Engineer: The target is dihydrofolate reductase from Verrucomicrobiota: MPLPASAIKPWKAIVAMADKNRAIGLNGGLPWRIPADLAFFKRTTLGHTVVMGRRTMEEIKKPLPRRDNVVITSQRGLPATGFQIIHSLDELDGLAPKGDLFIIGGAQLYAETLPMCATLFLTHVKGDYAGDTFLPPFEQLFDPVETLQEDDEIKIIRYRNKALLPES

The starting binder is: LNFDINAVDKDREASRAVRDLQAAGFGPEKYSISYMEEGGDRFIDKLEEANGVSSFTEEEAFQISVYLFAEVFKKLEALL

Analyst: All structures here are modeled, and each verdict on binding is predicted by scoring the modeled interface, not measured.

Engineer: What does S65N/F69V do to the binder?

Analyst: It ranks worse than the start. In binder helix 3, S65 only grazes target A39 and K42, while F69 rests against target P35, L38 and A39. The variant cannot be placed reliably, so its contacts are unknown. Valine may be too small for that nonpolar patch, but either edit could be responsible.

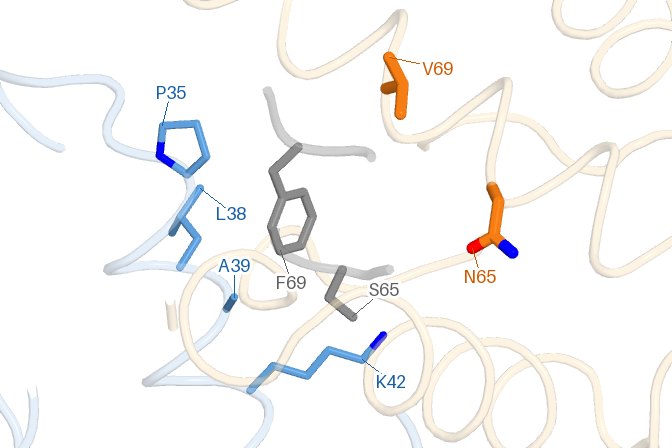
S65N/F69V is overlaid on the earlier pose, with old side chains gray, new ones orange, and target P35, L38, A39 and K42 blue. Only one of the repeated predictions is pictured each time, with dashes for its possible hydrogen bonds; the text goes by what most predictions agree on, which may be fewer bonds.

Engineer: How about D41K, in helix 2?

Analyst: Computed binding goes down. Binder D41 forms salt bridges with target K42 and R66. No dependable pose emerges with lysine, which presumably trades that attraction for repulsion between positive charges.

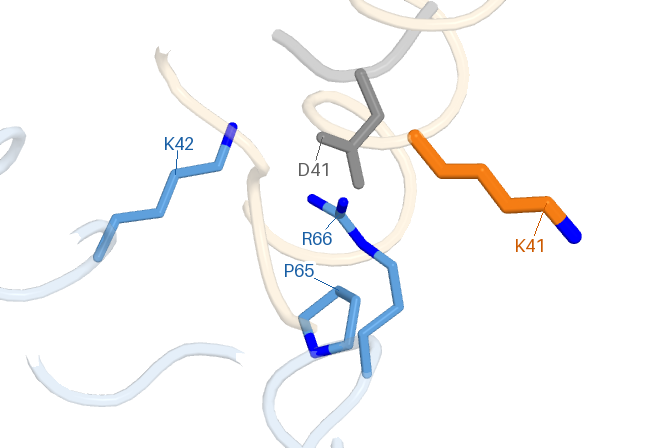
D41K is overlaid on the earlier pose beside target K42, P65 and R66.

Engineer: And F62I, in helix 3?

Analyst: Predicted binding is reduced. Binder F62 lies against target A39 and R43. Where isoleucine would sit is uncertain, but a flat ring may cover an alanine and an arginine's long side chain better than a smaller, branched group can.

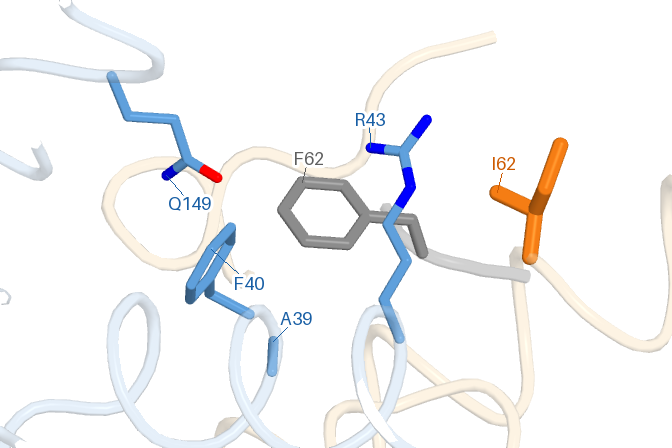
F62I appears on the earlier pose with target A39, F40, R43 and Q149.

Engineer: What comes of E37R/F73M?

Analyst: It is inferior by the score. Binder E37, in helix 2, contacts target K42 and P65 and pairs with R67. Binder F73, in helix 3, leans on target R33, P35 and L38. The new contacts are unresolved. Putting arginine among positive residues is a plausible cost, though losing the ring could also matter.

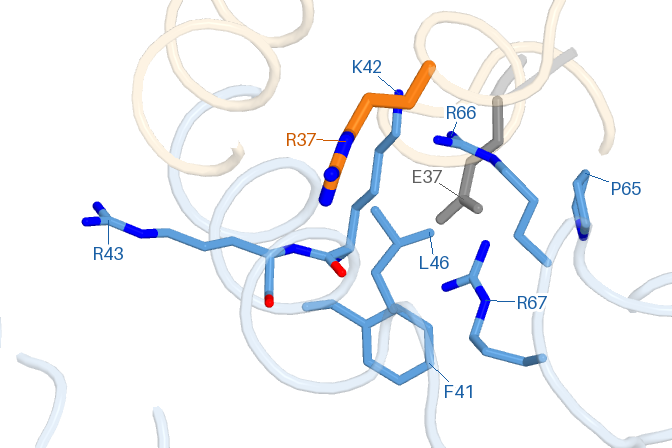
E37R is set on the earlier pose near target K42, P65, R66 and R67.

Engineer: What about E37D/F69Y?

Analyst: That ranks worse, with no trustworthy placement. Aspartate keeps the binder's charge but may fall short of target R67, while tyrosine adds a polar hydroxyl to a ring that faced target P35, L38 and A39. Both edits are conservative, and their effects cannot be separated here.

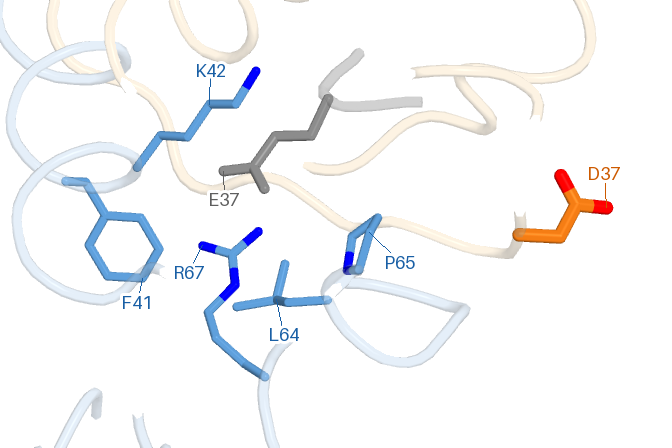
E37D is drawn on the earlier pose with target K42, P65 and R67.

Engineer: How does D41Y fare?

Analyst: It is predicted to diminish binding. The pose is uncertain, but neutral tyrosine cannot replace the salt bridges to target K42 and R66. Together with D41K, this suggests that losing the negative charge is costly even without reversing it.

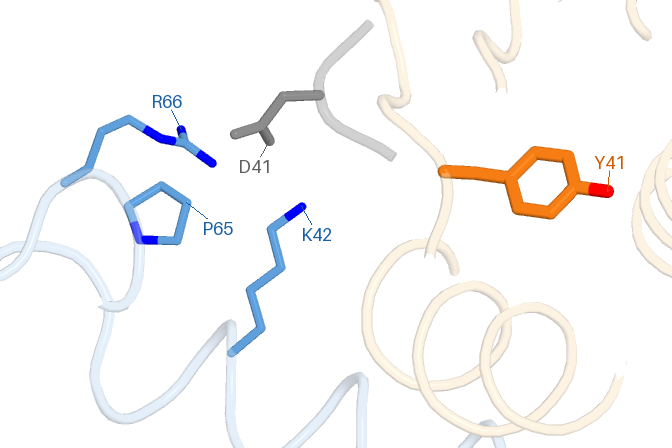
D41Y is superimposed on the earlier pose by target K42, P65 and R66.

Engineer: And D41M/V66I?

Analyst: Computed binding drops, and the binder has no clear placement. Methionine also removes the charge facing target K42 and R66. Binder V66, in helix 3, only brushes target P35, A36 and A39. The lost acid fits the earlier results, although the larger isoleucine may contribute.

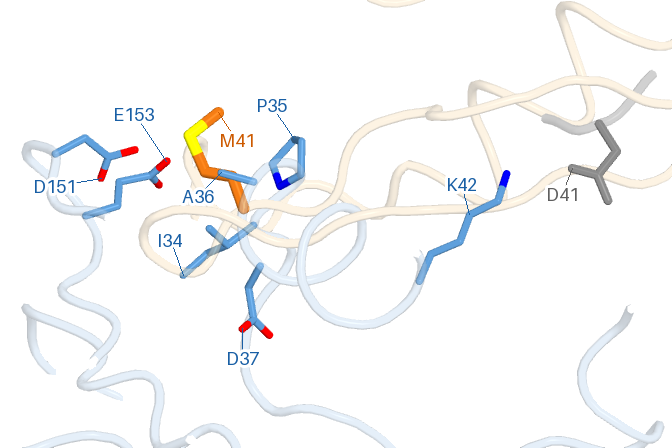
D41M is shown with the variant overlaid on the earlier pose, along with target P35, A36 and K42.

Engineer: What happens with S34D?

Analyst: It ranks worse. Binder S34, in helix 2, hydrogen-bonds to the backbone of target I60 and touches K62. Aspartate's contacts are not established, but it lacks serine's hydroxyl and so probably cannot donate a hydrogen bond to a backbone carbonyl.

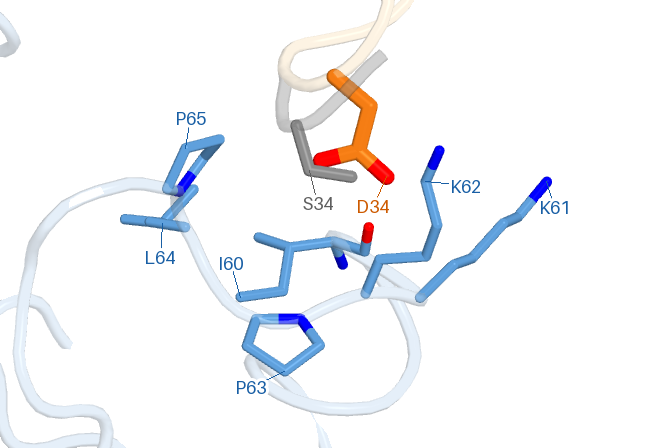
S34D is shown with target I60, K61, K62 and P63.

Engineer: What does F73Q do?

Analyst: Predicted binding is reduced, so the start remains the incumbent. The binder gives up the ring lying against target R33, P35 and L38, and no reliable pose results. A flexible, polar glutamine likely suits that largely nonpolar surface less well.

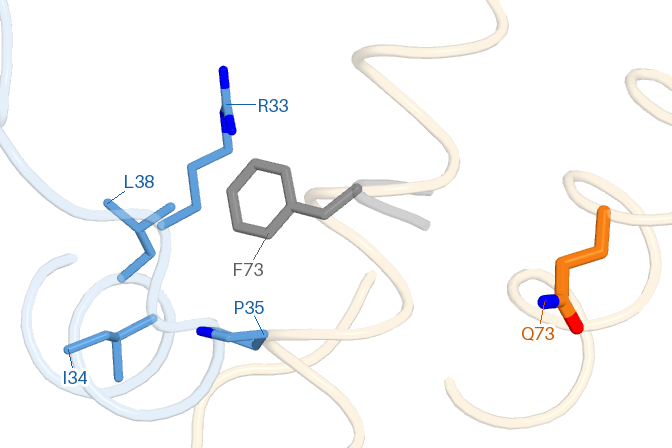
F73Q is laid over the earlier pose near target R33, I34, P35 and L38.

Engineer: And Y35Q/F73Q?

Analyst: This pair ranks better and becomes the incumbent. Binder Y35, in helix 2, rested against target K62, which Q35 hardly reaches. Binder Q73 contacts target R33 and P35 and hydrogen-bonds to the R33 backbone. Elsewhere, the backbone of binder E29 bonds to target R33, binder Y31 and M36 meet target L38, and binder A70 loses its contact with target P35.

Since F73Q alone ranks worse, Y35Q makes the difference. Its own lighter contact does not explain why; perhaps removing the tyrosine lets the binder settle differently.

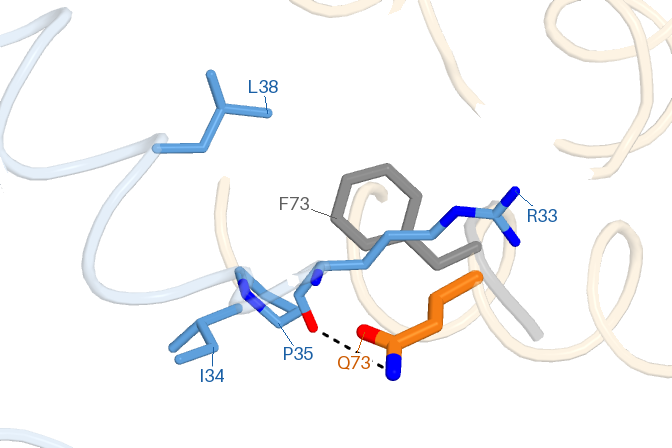
F73Q is shown within the double edit, beside target R33, I34, P35 and L38.

Engineer: From that incumbent, what about F26W/I33V?

Analyst: It is inferior by the score. Binder loop position 26 contacts target K61 with either ring. In helix 2, binder I33 nestles against target L38, F41 and L64, whereas the shorter valine loses F41. Poorer filling of this hydrophobic patch is a likely cause, though tryptophan's effect is not isolated.

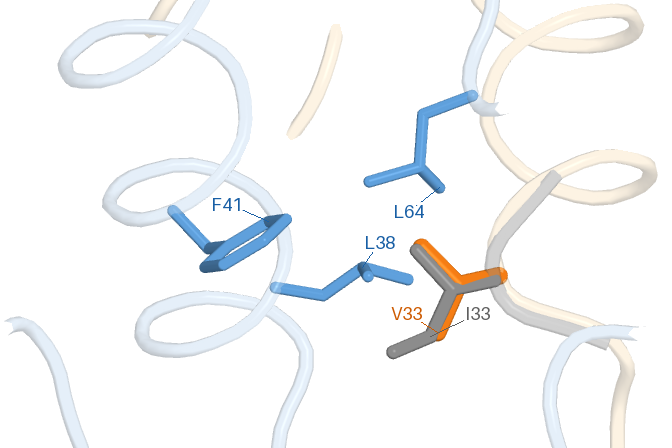
I33V is shown with target L38, F41 and L64.

Engineer: How does I44Y compare?

Analyst: Computed binding goes down sharply. Binder I44, in helix 2, makes only glancing contact with target K42, and the variant has no dependable pose. So light a contact does not explain the size of the loss.

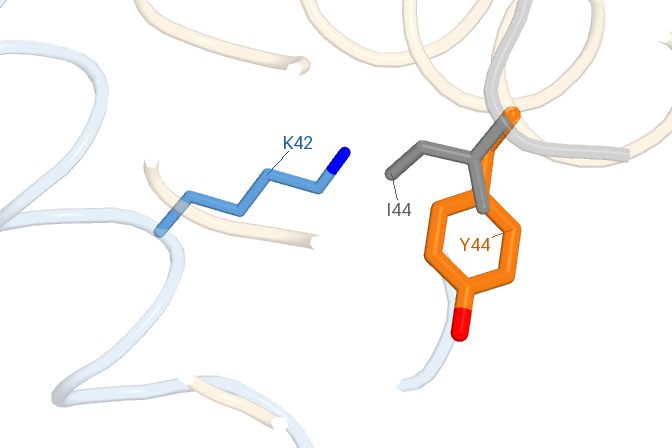
I44Y is shown beside target K42.

Engineer: What about reverting position 73, with Q73F?

Analyst: It ranks far better and is the new incumbent, leaving Y35Q as the only change from the start. Binder F73 gives up glutamine's backbone hydrogen bond but contacts target I34 as well as R33 and P35. Binder E77 gains a salt bridge with target R33, while binder E29 loses its bond there. Binder Y31 moves from target R33 and L38 to L30 and hydrogen-bonds to the W32 backbone.

Phenylalanine thus outranks glutamine with either residue at binder position 35, suggesting that broad nonpolar contact is worth more here than the hydrogen bond.

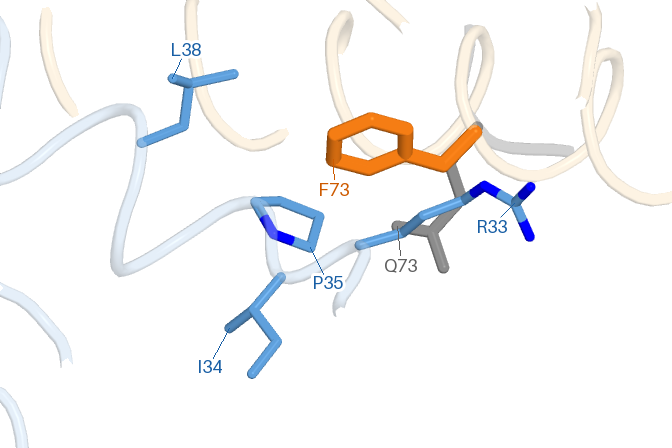
Q73F is shown with target R33, I34, P35 and L38.

Engineer: And F69L on that background?

Analyst: Predicted binding is greatly reduced. Binder F69 covers target P35, L38 and A39, and the leucine variant cannot be placed with confidence. Hydrophobicity alone seems insufficient. The patch appears to favor phenylalanine's size and shape, consistent with the paired edits containing valine or tyrosine.

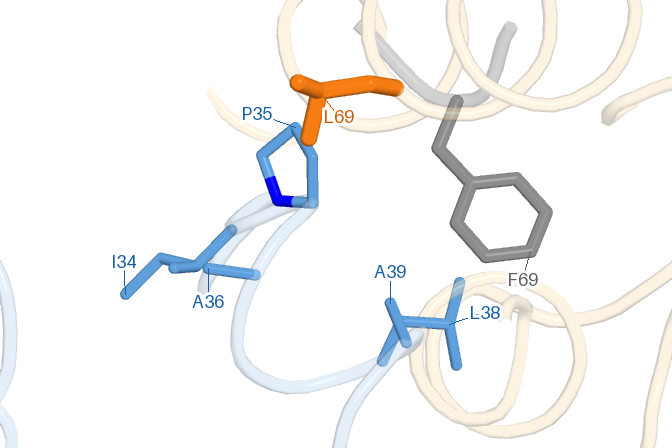
F69L is overlaid on the earlier pose with target P35, A36, L38 and A39.

Engineer: What does E29I/F62N give?

Analyst: It ranks far worse. Binder E29, in a loop, only skims target R33, but binder F62 now contacts target A39, F40, R43 and Q149. Neither replacement holds a stable contact, and the pose shifts. Binder F26 loses target K61, binder I33 loses target L64, and binder S34 loses its hydrogen bond to the target K62 backbone. Given F62I, removing the ring is the likelier cause, but E29I may share the blame.

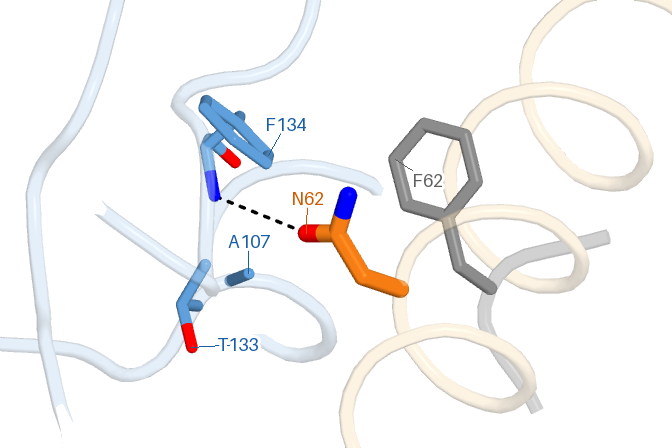
F62N is shown with the old binder laid onto the new pose, alongside target A107, T133 and F134.

Engineer: How about S65D/A70T?

Analyst: The pair is predicted to boost binding, and both helix 3 edits are kept. In the incumbent, binder S65 hydrogen-bonds to target K42; D65 lies against that lysine and forms a salt bridge. Binder T70 touches target P35 more lightly than alanine did, and binder Y31 regains contact with target R33. The added charge pairing is a plausible reason, though neither edit appears alone.

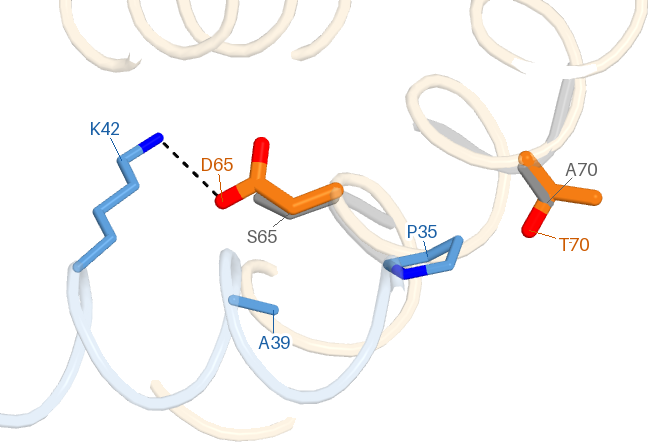
S65D/A70T is shown with target P35, A39 and K42.

Engineer: Which design is best overall?

Analyst: The one carrying Y35Q/S65D/A70T ranks far better than the start and has a confidently predicted interface. Its sequence is: LNFDINAVDKDREASRAVRDLQAAGFGPEKYSISQMEEGGDRFIDKLEEANGVSSFTEEEAFQIDVYLFTEVFKKLEALL

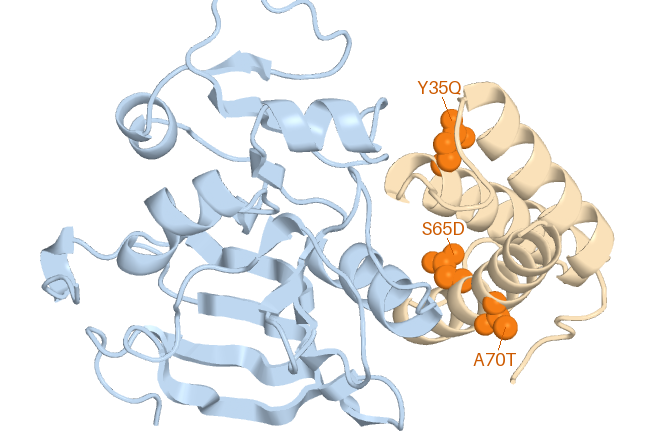
The final complex shows the target in pale blue and the binder in pale orange, with side chains that differ from the start as orange spheres.

Engineer: What does this target want from a binder?

Analyst: The predictions favor nonpolar contacts supported by acidic side chains. Binder helix 3 supplies phenylalanines: F62 against target A39, F40 and R43, F69 against target P35, L38 and A39, and F73 against target R33, I34 and P35. In helix 2, binder I33 adds hydrophobic contact with target L38, F41 and L64.

The acids match the target's positive charges. Binder D41 pairs with target K42 and R66, binder D65 with target K42, and binder E37 with target R67. Binder E38, E59 and E77 pair with target K62, R43 and R33 respectively, although no edit tests them. The predictions also favor a small hydrogen-bond donor at binder position 34 and glutamine over tyrosine at 35.

They disfavor replacing those phenylalanines, removing or reversing the charge at binder position 41, and putting aspartate at 34 or tyrosine at 44. Shortening binder I33 or altering E37 also looks unfavorable, though that evidence comes only from paired edits.